Substitutions in a nanobody directed at a rhodanese domain-containing protein

The target was a rhodanese domain-containing protein from Pseudomonadota.

Target sequence: MKLIKWLFVLGTLAVLPTVGQAQNKSEAQTEVACGTIDMLGLEALINSKAPFVLIDARTDKYFDGTLIAGAKRLSVESSQADVEKLLPSKDALIVVYCAGVGCPASKMMAGRLIKEGYKNVIDYHHGIREWKANNKPIEKL

Starting nanobody, numbered sequentially along the chain: QVQLVESGGGLVQAGGSLRLSCAASGFISTGKVRYWYRQAPGKEREWVAAIYVGYGLTEYADSVKGRFTISRDNAKNTVYLQMNSLKPEDTAVYYCYVDEDDSYWGQGTQVTVSA

Co-folded model of the target and the binder:
Amino acid sequence: MKLIKWLFVLGTLAVLPTVGQAQNKSEAQTEVACGTIDMLGLEALINSKAPFVLIDARTDKYFDGTLIAGAKRLSVESSQADVEKLLPSKDALIVVYCAGVGCPASKMMAGRLIKEGYKNVIDYHHGIREWKANNKPIEKL
Amino acid sequence: QVQLVESGGGLVQAGGSLRLSCAASGFISTGKVRYWYRQAPGKEREWVAAIYVGYGLTEYADSVKGRFTISRDNAKNTVYLQMNSLKPEDTAVYYCYVDEDDSYWGQGTQVTVSA
Repeated sequence: MKLIKWLFVLGTLAVLPTVGQAQNKSEAQTEVACGTIDMLGLEALINSKAPFVLIDARTDKYFDGTLIAGAKRLSVESSQADVEKLLPSKDALIVVYCAGVGCPASKMMAGRLIKEGYKNVIDYHHGIREWKANNKPIEKL
Repeated sequence: QVQLVESGGGLVQAGGSLRLSCAASGFISTGKVRYWYRQAPGKEREWVAAIYVGYGLTEYADSVKGRFTISRDNAKNTVYLQMNSLKPEDTAVYYCYVDEDDSYWGQGTQVTVSA
């Protein structure tokens, strides 16, 4: 019964990375696509009063004590318990941002959320630096 | 305390490849992001690549996408940067970085790409 054979074909597949690895994946190729929003789109979303969650993904090193108004802090390094407490619904609309274009944290946080089953995650890539430069509303902690 | 040591830099012709290593000593939490930065002469240090260990999520600066690959070996507490199709503008000192209980930078490794 158990001779399924994958020994032929599955060779302990779970651990066996497989035959030949001919493609030799670029083992770090784990990009997860997500949608994006620009500044005017985010402002419109905020002004519409539609329910969504705005996440500041900056790590403590890059956090300067200010948030886009209405944002909450949550980074890719946050515990799963903290993520689930802030984001109890997988169907919620979520916008993540970080400092700006040179900051990978918002895309990484978005990727984590998508891997954890959150369905509606959007990246504001130009982040709080652009928001502040255009005099848009912020909150101080 | 954490120490980071980069290695693998050198001189290579345009179109060539190099693989950098960043060995860490000391404790680094498994839920952290490990980074590569670089600094060319006369320029500010800029981010190059990052890896979140938890799901193997990677991000790259636009200037290196498709040419550079970040990866890790948790058993050796080491992060790698495979650099392919190197260009003269990739010439820089490359630094690895982690923000554990404090900010830790390596001393850097020189990469020089000749035309």

All structures and binding effects described here were predicted by computation, and none was measured.

The first variant changed binder Leu57 to Ile and Thr58 to Ile in CDR2, and Asp99 to Glu and Glu100 to Lys in CDR3. For predicted binding, the combination was beneficial, and it was carried forward. Positions 58 and 99 had only grazed the target. Ile58 now lay against target Gln29 and paired backbones with Thr30, while the longer Glu99 hydrogen-bonded to target Thr59 and the backbone of Asp60 and Lys61. Ile57 stayed against target Gly111 and Arg112, and position 100 remained free. The new bonds plausibly helped, although no substitution was isolated.

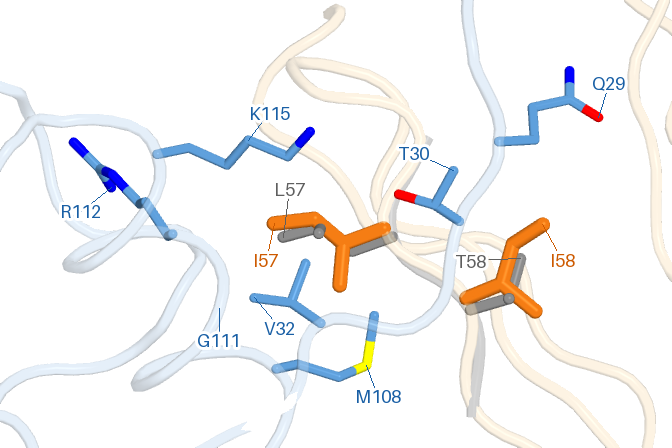
Binder Leu57 to Ile and Thr58 to Ile near target Gln29, Thr30 and Arg112, with old side chains gray, new ones orange and target residues blue. Only one of the repeated predictions is pictured each time, with dashes for its possible hydrogen bonds; only those that persist from model to model count as bonds in the text.

When the binder took on Ile58 to Asn and Glu59 to Asp, its predicted engagement was roughly preserved, and neither was retained. Asp59 formed a salt bridge with target Lys107, but position 58 let go of target Gln29 and Thr30, so gain and loss may have cancelled.

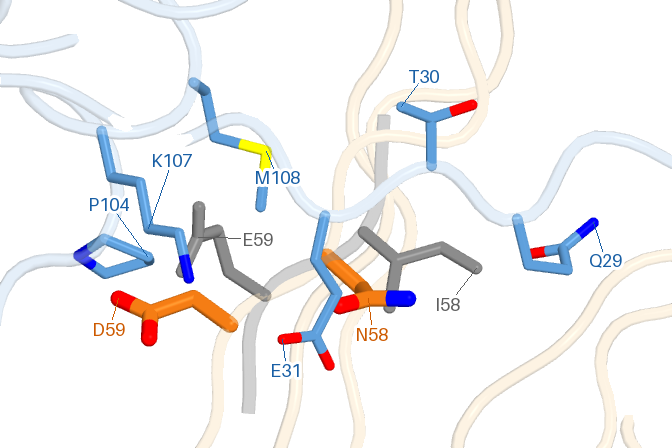
Binder Glu59 to Asp and Ile58 to Asn near target Gln29, Thr30 and Lys107.

With Tyr52 to Asp introduced into CDR2 and Ser103 to Glu into CDR3, binding was predicted to improve, making this the best design so far. Position 52 gave up its contacts with target Val76 and Arg112, whereas the previously unengaged position 103 met target Lys61 and hydrogen-bonded to Tyr62. The ring at 52 appeared dispensable, but either substitution could have supplied the gain.

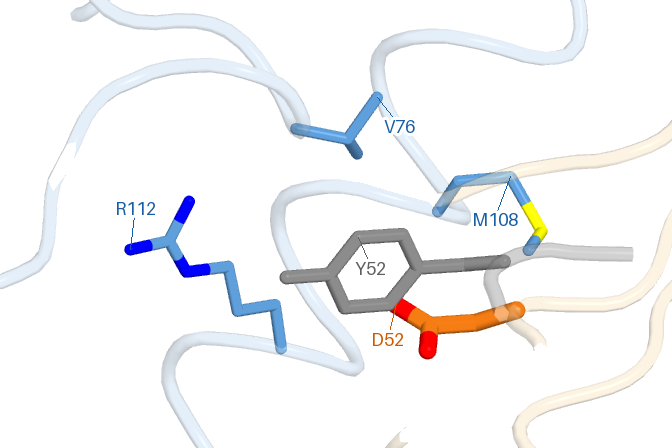
Binder Tyr52 to Asp near target Val76, Met108 and Arg112.

In the CDR1 variant Val33 to Leu, modelled engagement faded sharply. Valine had touched target Val76 and Met108 and bonded through its backbone to Glu77. Leucine kept only Val76, and binder Lys32 also lost target Glu77, suggesting that the larger side chain displaced this stretch of the loop.

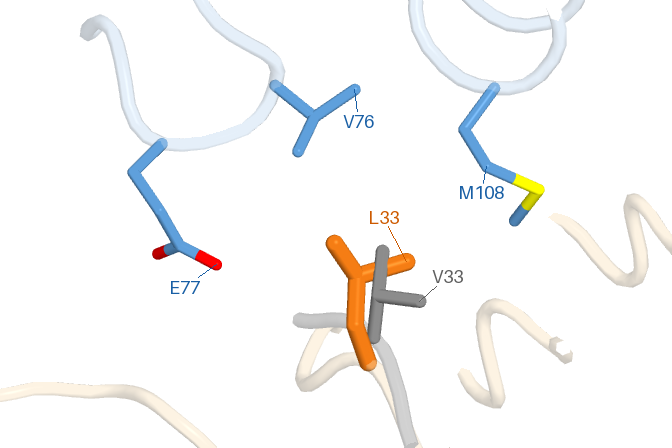
Binder Val33 to Leu near target Val76, Glu77 and Met108.

The effect of Tyr55 to Phe in CDR2 was to weaken the predicted interaction greatly. Tyrosine had rested on Arg112, Lys115 and Glu116 of a target helix, hydrogen-bonding to Glu116. Phenylalanine kept Arg112 and made a backbone bond to Lys115 but lost Glu116, which pointed to the missing hydroxyl as an anchor.

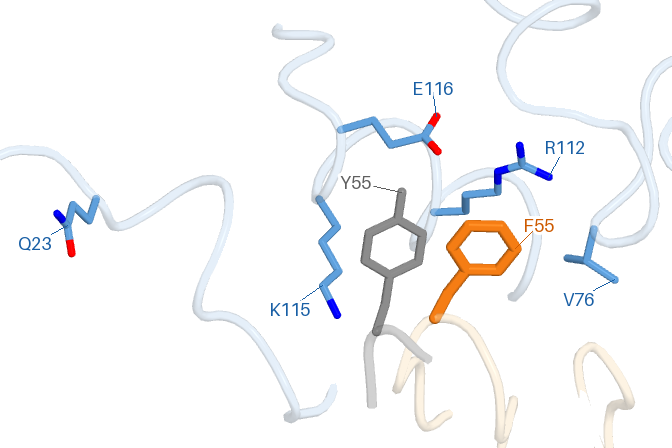
Binder Tyr55 to Phe near target Arg112, Lys115 and Glu116.

For binder Glu59 to Pro, predicted binding deteriorated severely relative to the best design so far. Glutamate had lain against target Lys107 and Met108, but the variant could not be placed reliably. Proline, which lacks a backbone amide hydrogen, may have distorted the strand.

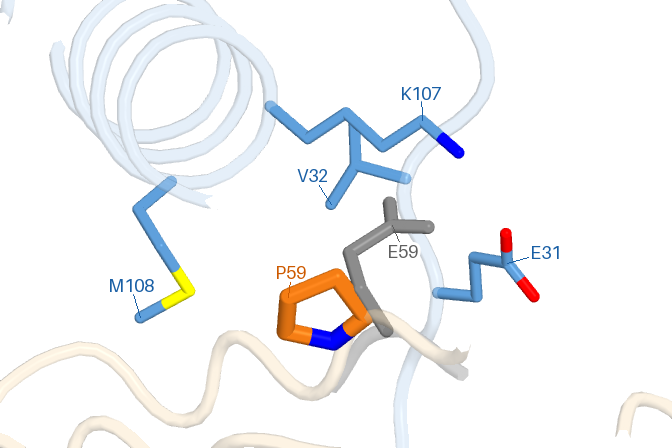
Binder Glu59 to Pro near target Glu31, Lys107 and Met108.

For computed binding, pairing Tyr55 to Phe with Asp102 to Glu in CDR3 was very harmful. The bond to target Glu116 disappeared again, and position 102 lost its salt bridge with target Lys61. Because Phe55 had been so costly alone, the share due to Glu102 was unclear.

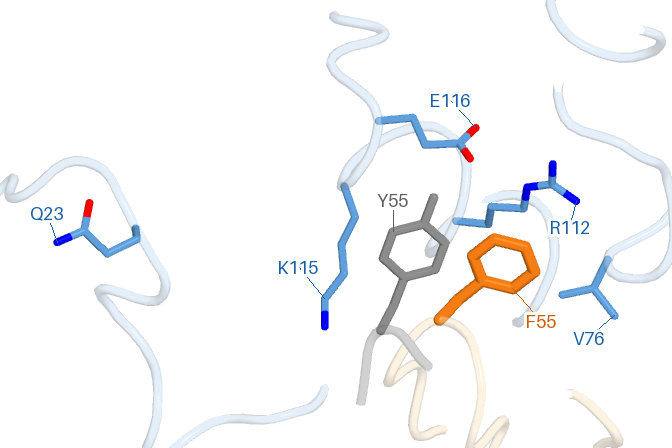
Binder Tyr55 to Phe near target Val76, Arg112, Lys115 and Glu116.

When the binder took on Gly31 to Leu and Tyr35 to Ser in CDR1, along with Tyr55 to Trp and Asp102 to Glu, its predicted engagement was badly impaired. The replaced residues had included partners for target Pro104, Glu116 and Lys61. No dependable complex emerged to show which change mattered most.

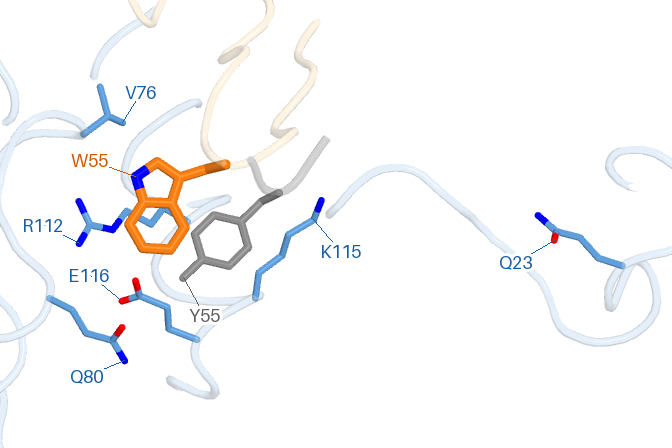
Binder Tyr55 to Trp near target Arg112, Lys115 and Glu116.

With Ile51 to Phe introduced into CDR2 and Glu99 to Tyr into CDR3, binding was expected to weaken markedly. Position 51 remained peripheral. Tyr99 leaned on target Thr59 and Glu77 but lacked the glutamate's hydrogen bonds to Thr59 and the Lys61 backbone, so bulk seemed a poor replacement for polar bonding.

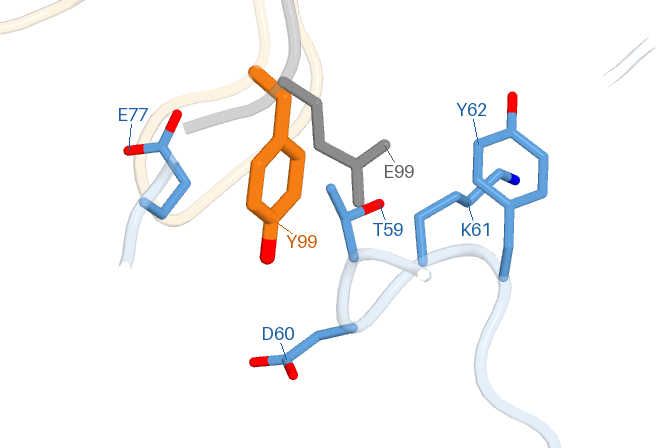
Binder Glu99 to Tyr near target Thr59, Lys61 and Glu77.

In the CDR2 variant Gly56 to Thr, predicted engagement fell steeply. The glycine's backbone hydrogen bond with target Thr30 was lost, and the binder shifted, leaving threonine only brushing target Gln29 and Lys115. Close backbone pairing here probably depended on the small size or flexibility of glycine.

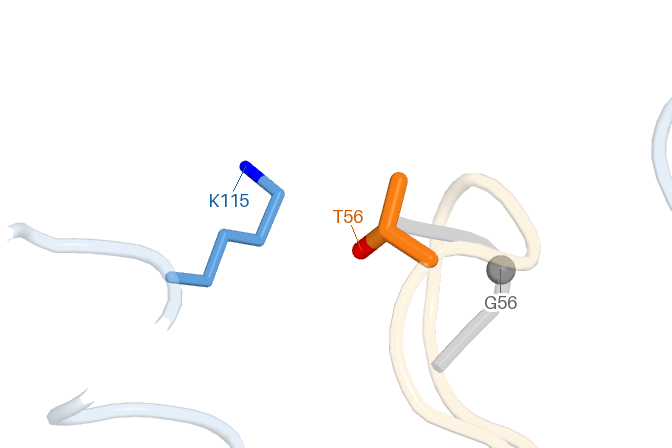
Binder Gly56 to Thr near target Lys115, with the old binder laid onto the new pose.

The joint effect of binder Ile51 to Phe, Asp52 to Pro, Gly56 to Lys and Glu99 to Ile was a far weaker predicted interaction. No trustworthy arrangement was obtained, so contacts could not explain it, although the set removed both the glycine paired with target Thr30 and the glutamate bonded to target Thr59.

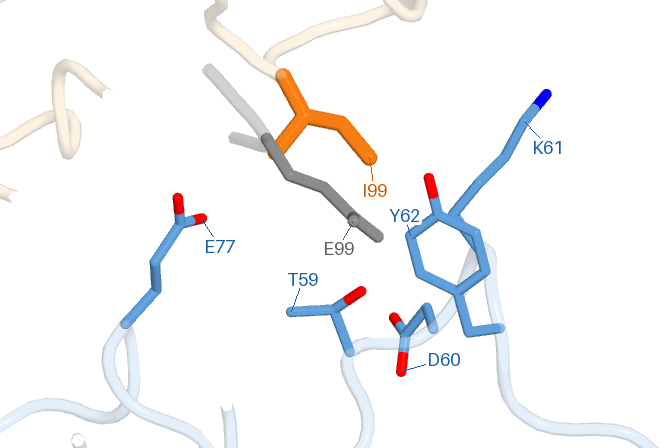
Binder Glu99 to Ile near target Thr59, Lys61 and Tyr62.

For binder Glu59 to Asp alone, predicted binding improved relative to the best design so far, and the substitution was kept. Glutamate had touched target Lys107 and Met108 while lying close to the acidic Glu31. The shorter aspartate kept Lys107 and cleared Glu31, presumably easing repulsion while leaving an acid beside the lysine. Unlike the earlier Asp59 variant, this one retained Ile58.

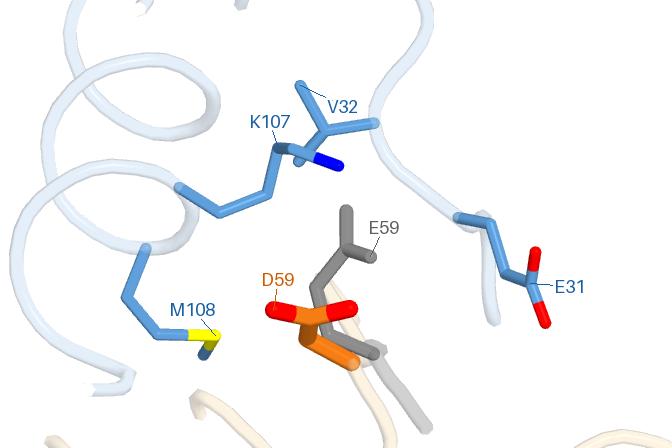
Binder Glu59 to Asp near target Glu31, Lys107 and Met108.

For modelled binding, binder Tyr55 to Phe together with Ile57 to Gln was highly detrimental. Gln57 exchanged contact with target Lys115 for a hydrogen bond to the backbone of target Val32. However, position 55 again lost its bond to target Glu116, and binder Gly56 no longer paired with target Thr30.

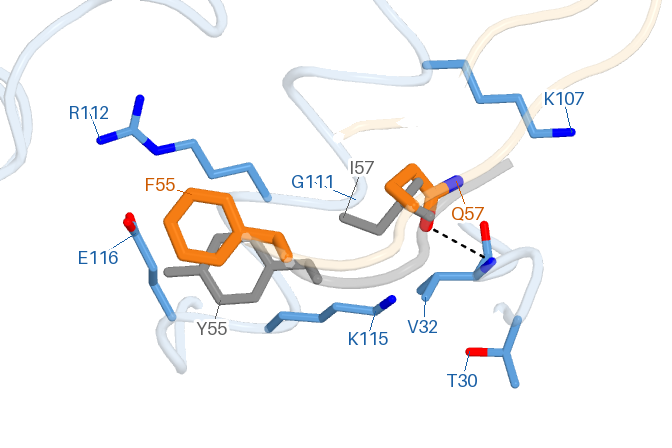
Binder Ile57 to Gln and Tyr55 to Phe near target Val32, Lys115 and Glu116.

When the binder took on Tyr35 to Phe, Ala50 to Leu, Gly56 to Asp and Glu99 to Ser, its expected engagement was severely impaired. Tyr35 had touched target Pro104, and Ala50, in CDR2, target Met108. Without a reliable structure the cause stayed open, though replacing Gly56 alone had already been costly.

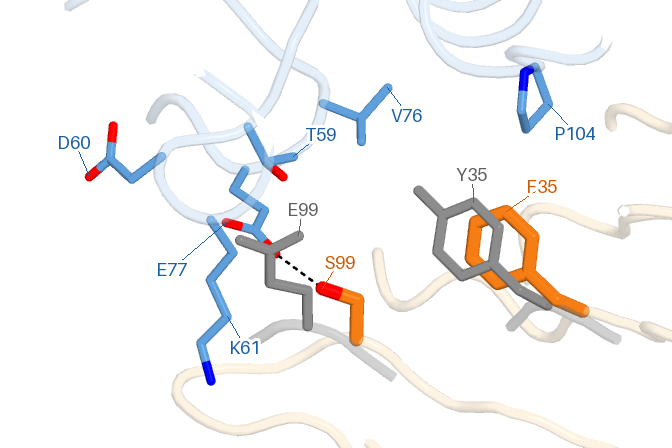
Binder Glu99 to Ser and Tyr35 to Phe near target Thr59, Lys61 and Pro104.

With Gly31 to His and Ala50 to Tyr introduced into the binder, binding was predicted to weaken greatly. Gly31 had scarcely reached target Glu77, whereas Ala50 sat directly against target Met108. A ring there may have crowded the interface, but the variant's placement was too uncertain to tell.

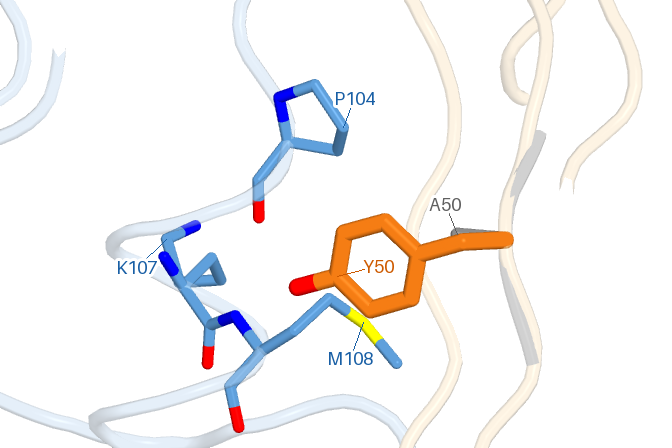
Binder Ala50 to Tyr near target Pro104, Lys107 and Met108, with the variant laid onto the earlier design's pose.

In the Asp59 to Lys variant, computed engagement dropped sharply. Lysine added contacts with target Glu31, Val32 and Met108, but put a positive charge beside target Lys107. Binder Val33 and Tyr37 also lost their hydrogen bonds to target Glu77 and Tyr62, so the charge reversal may have unsettled the wider interface.

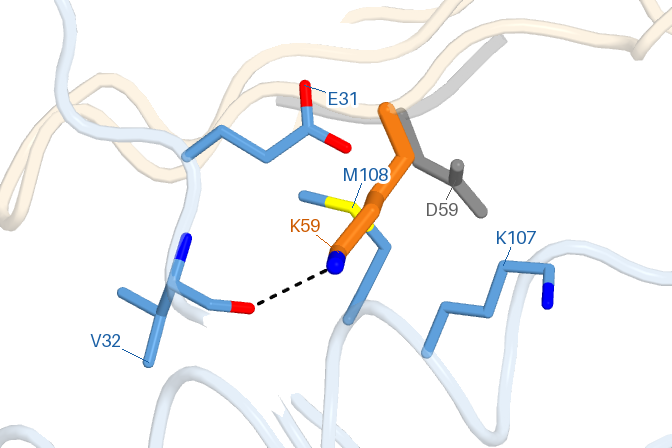
Binder Asp59 to Lys near target Glu31, Val32 and Lys107.

The effect of binder Ile58 to Thr with Glu99 to Ser was to weaken the predicted interaction. Positions 56 and 58 both lost their backbone pairing with target Thr30. Serine still touched target Thr59 but seemed too short to reproduce the glutamate's hydrogen bonds. Either loss could have been responsible.

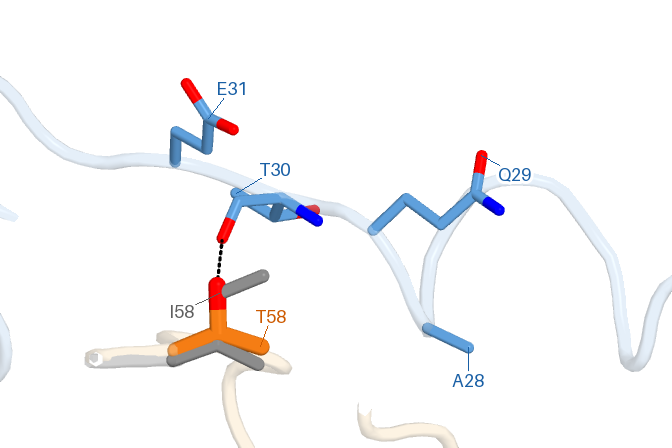
Binder Ile58 to Thr near target Gln29, Thr30 and Glu31.

For binder Ile51 to Tyr, predicted binding deteriorated relative to the best design so far. Both side chains touched target Gln29, so the local contact offered no explanation. The cost may have been indirect, since binder Lys32 and Val33 lost their backbone bonds to target Glu77.

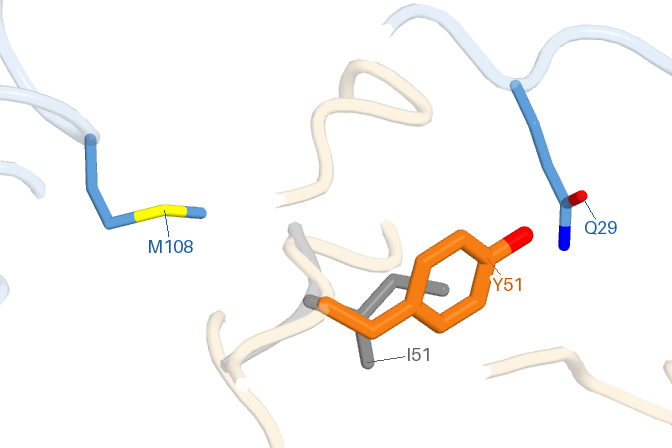
Binder Ile51 to Tyr near target Gln29 and Met108.

The best design overall carried Tyr52 to Asp, Leu57 to Ile, Thr58 to Ile, Glu59 to Asp, Asp99 to Glu, Glu100 to Lys and Ser103 to Glu. It was predicted to bind far better than the starting nanobody, and its interface was modelled with confidence.

Final sequence: QVQLVESGGGLVQAGGSLRLSCAASGFISTGKVRYWYRQAPGKEREWVAAIDVGYGIIDYADSVKGRFTISRDNAKNTVYLQMNSLKPEDTAVYYCYVEKDDEYWGQGTQVTVSA

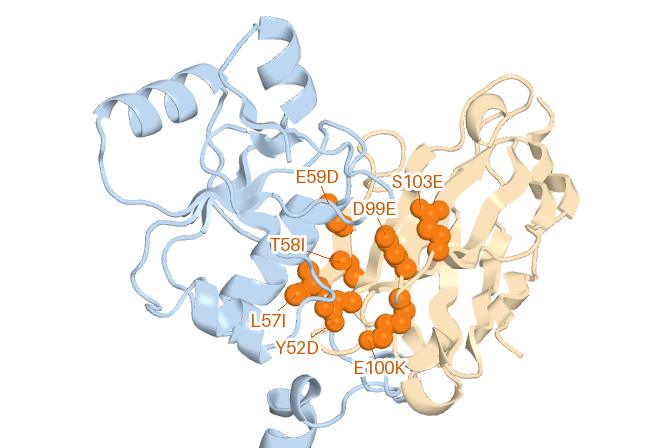
The whole final complex, with the target pale blue, the binder pale orange and side chains that differ from the start as orange spheres.

The predictions favored a binder whose CDR2 paired backbones with target Thr30, using glycine at 56 and isoleucine at 58. Against the helical target surface from Lys107 to Glu116, they favored a short acid at binder position 59 and a tyrosine with its hydroxyl at 55, accompanied by nonpolar Ile57 and a small Ala50. In CDR1, a compact valine at 33 supported backbone bonds to target Glu77. In CDR3, glutamate at 99 reached the target loop from Thr59 to Lys61, where binder Tyr37, Tyr97, Glu103 and Trp105 gathered around the lysine.

Single substitutions supported the preferences at 33, 55, 56 and 59, whereas those at 50, 57, 58 and 99 rested on combined changes. The predictions argued against replacing Gly56 or Tyr55, enlarging Val33, putting proline or lysine at 59, and placing an aromatic ring at 51 or, less certainly, a bulky residue at 50.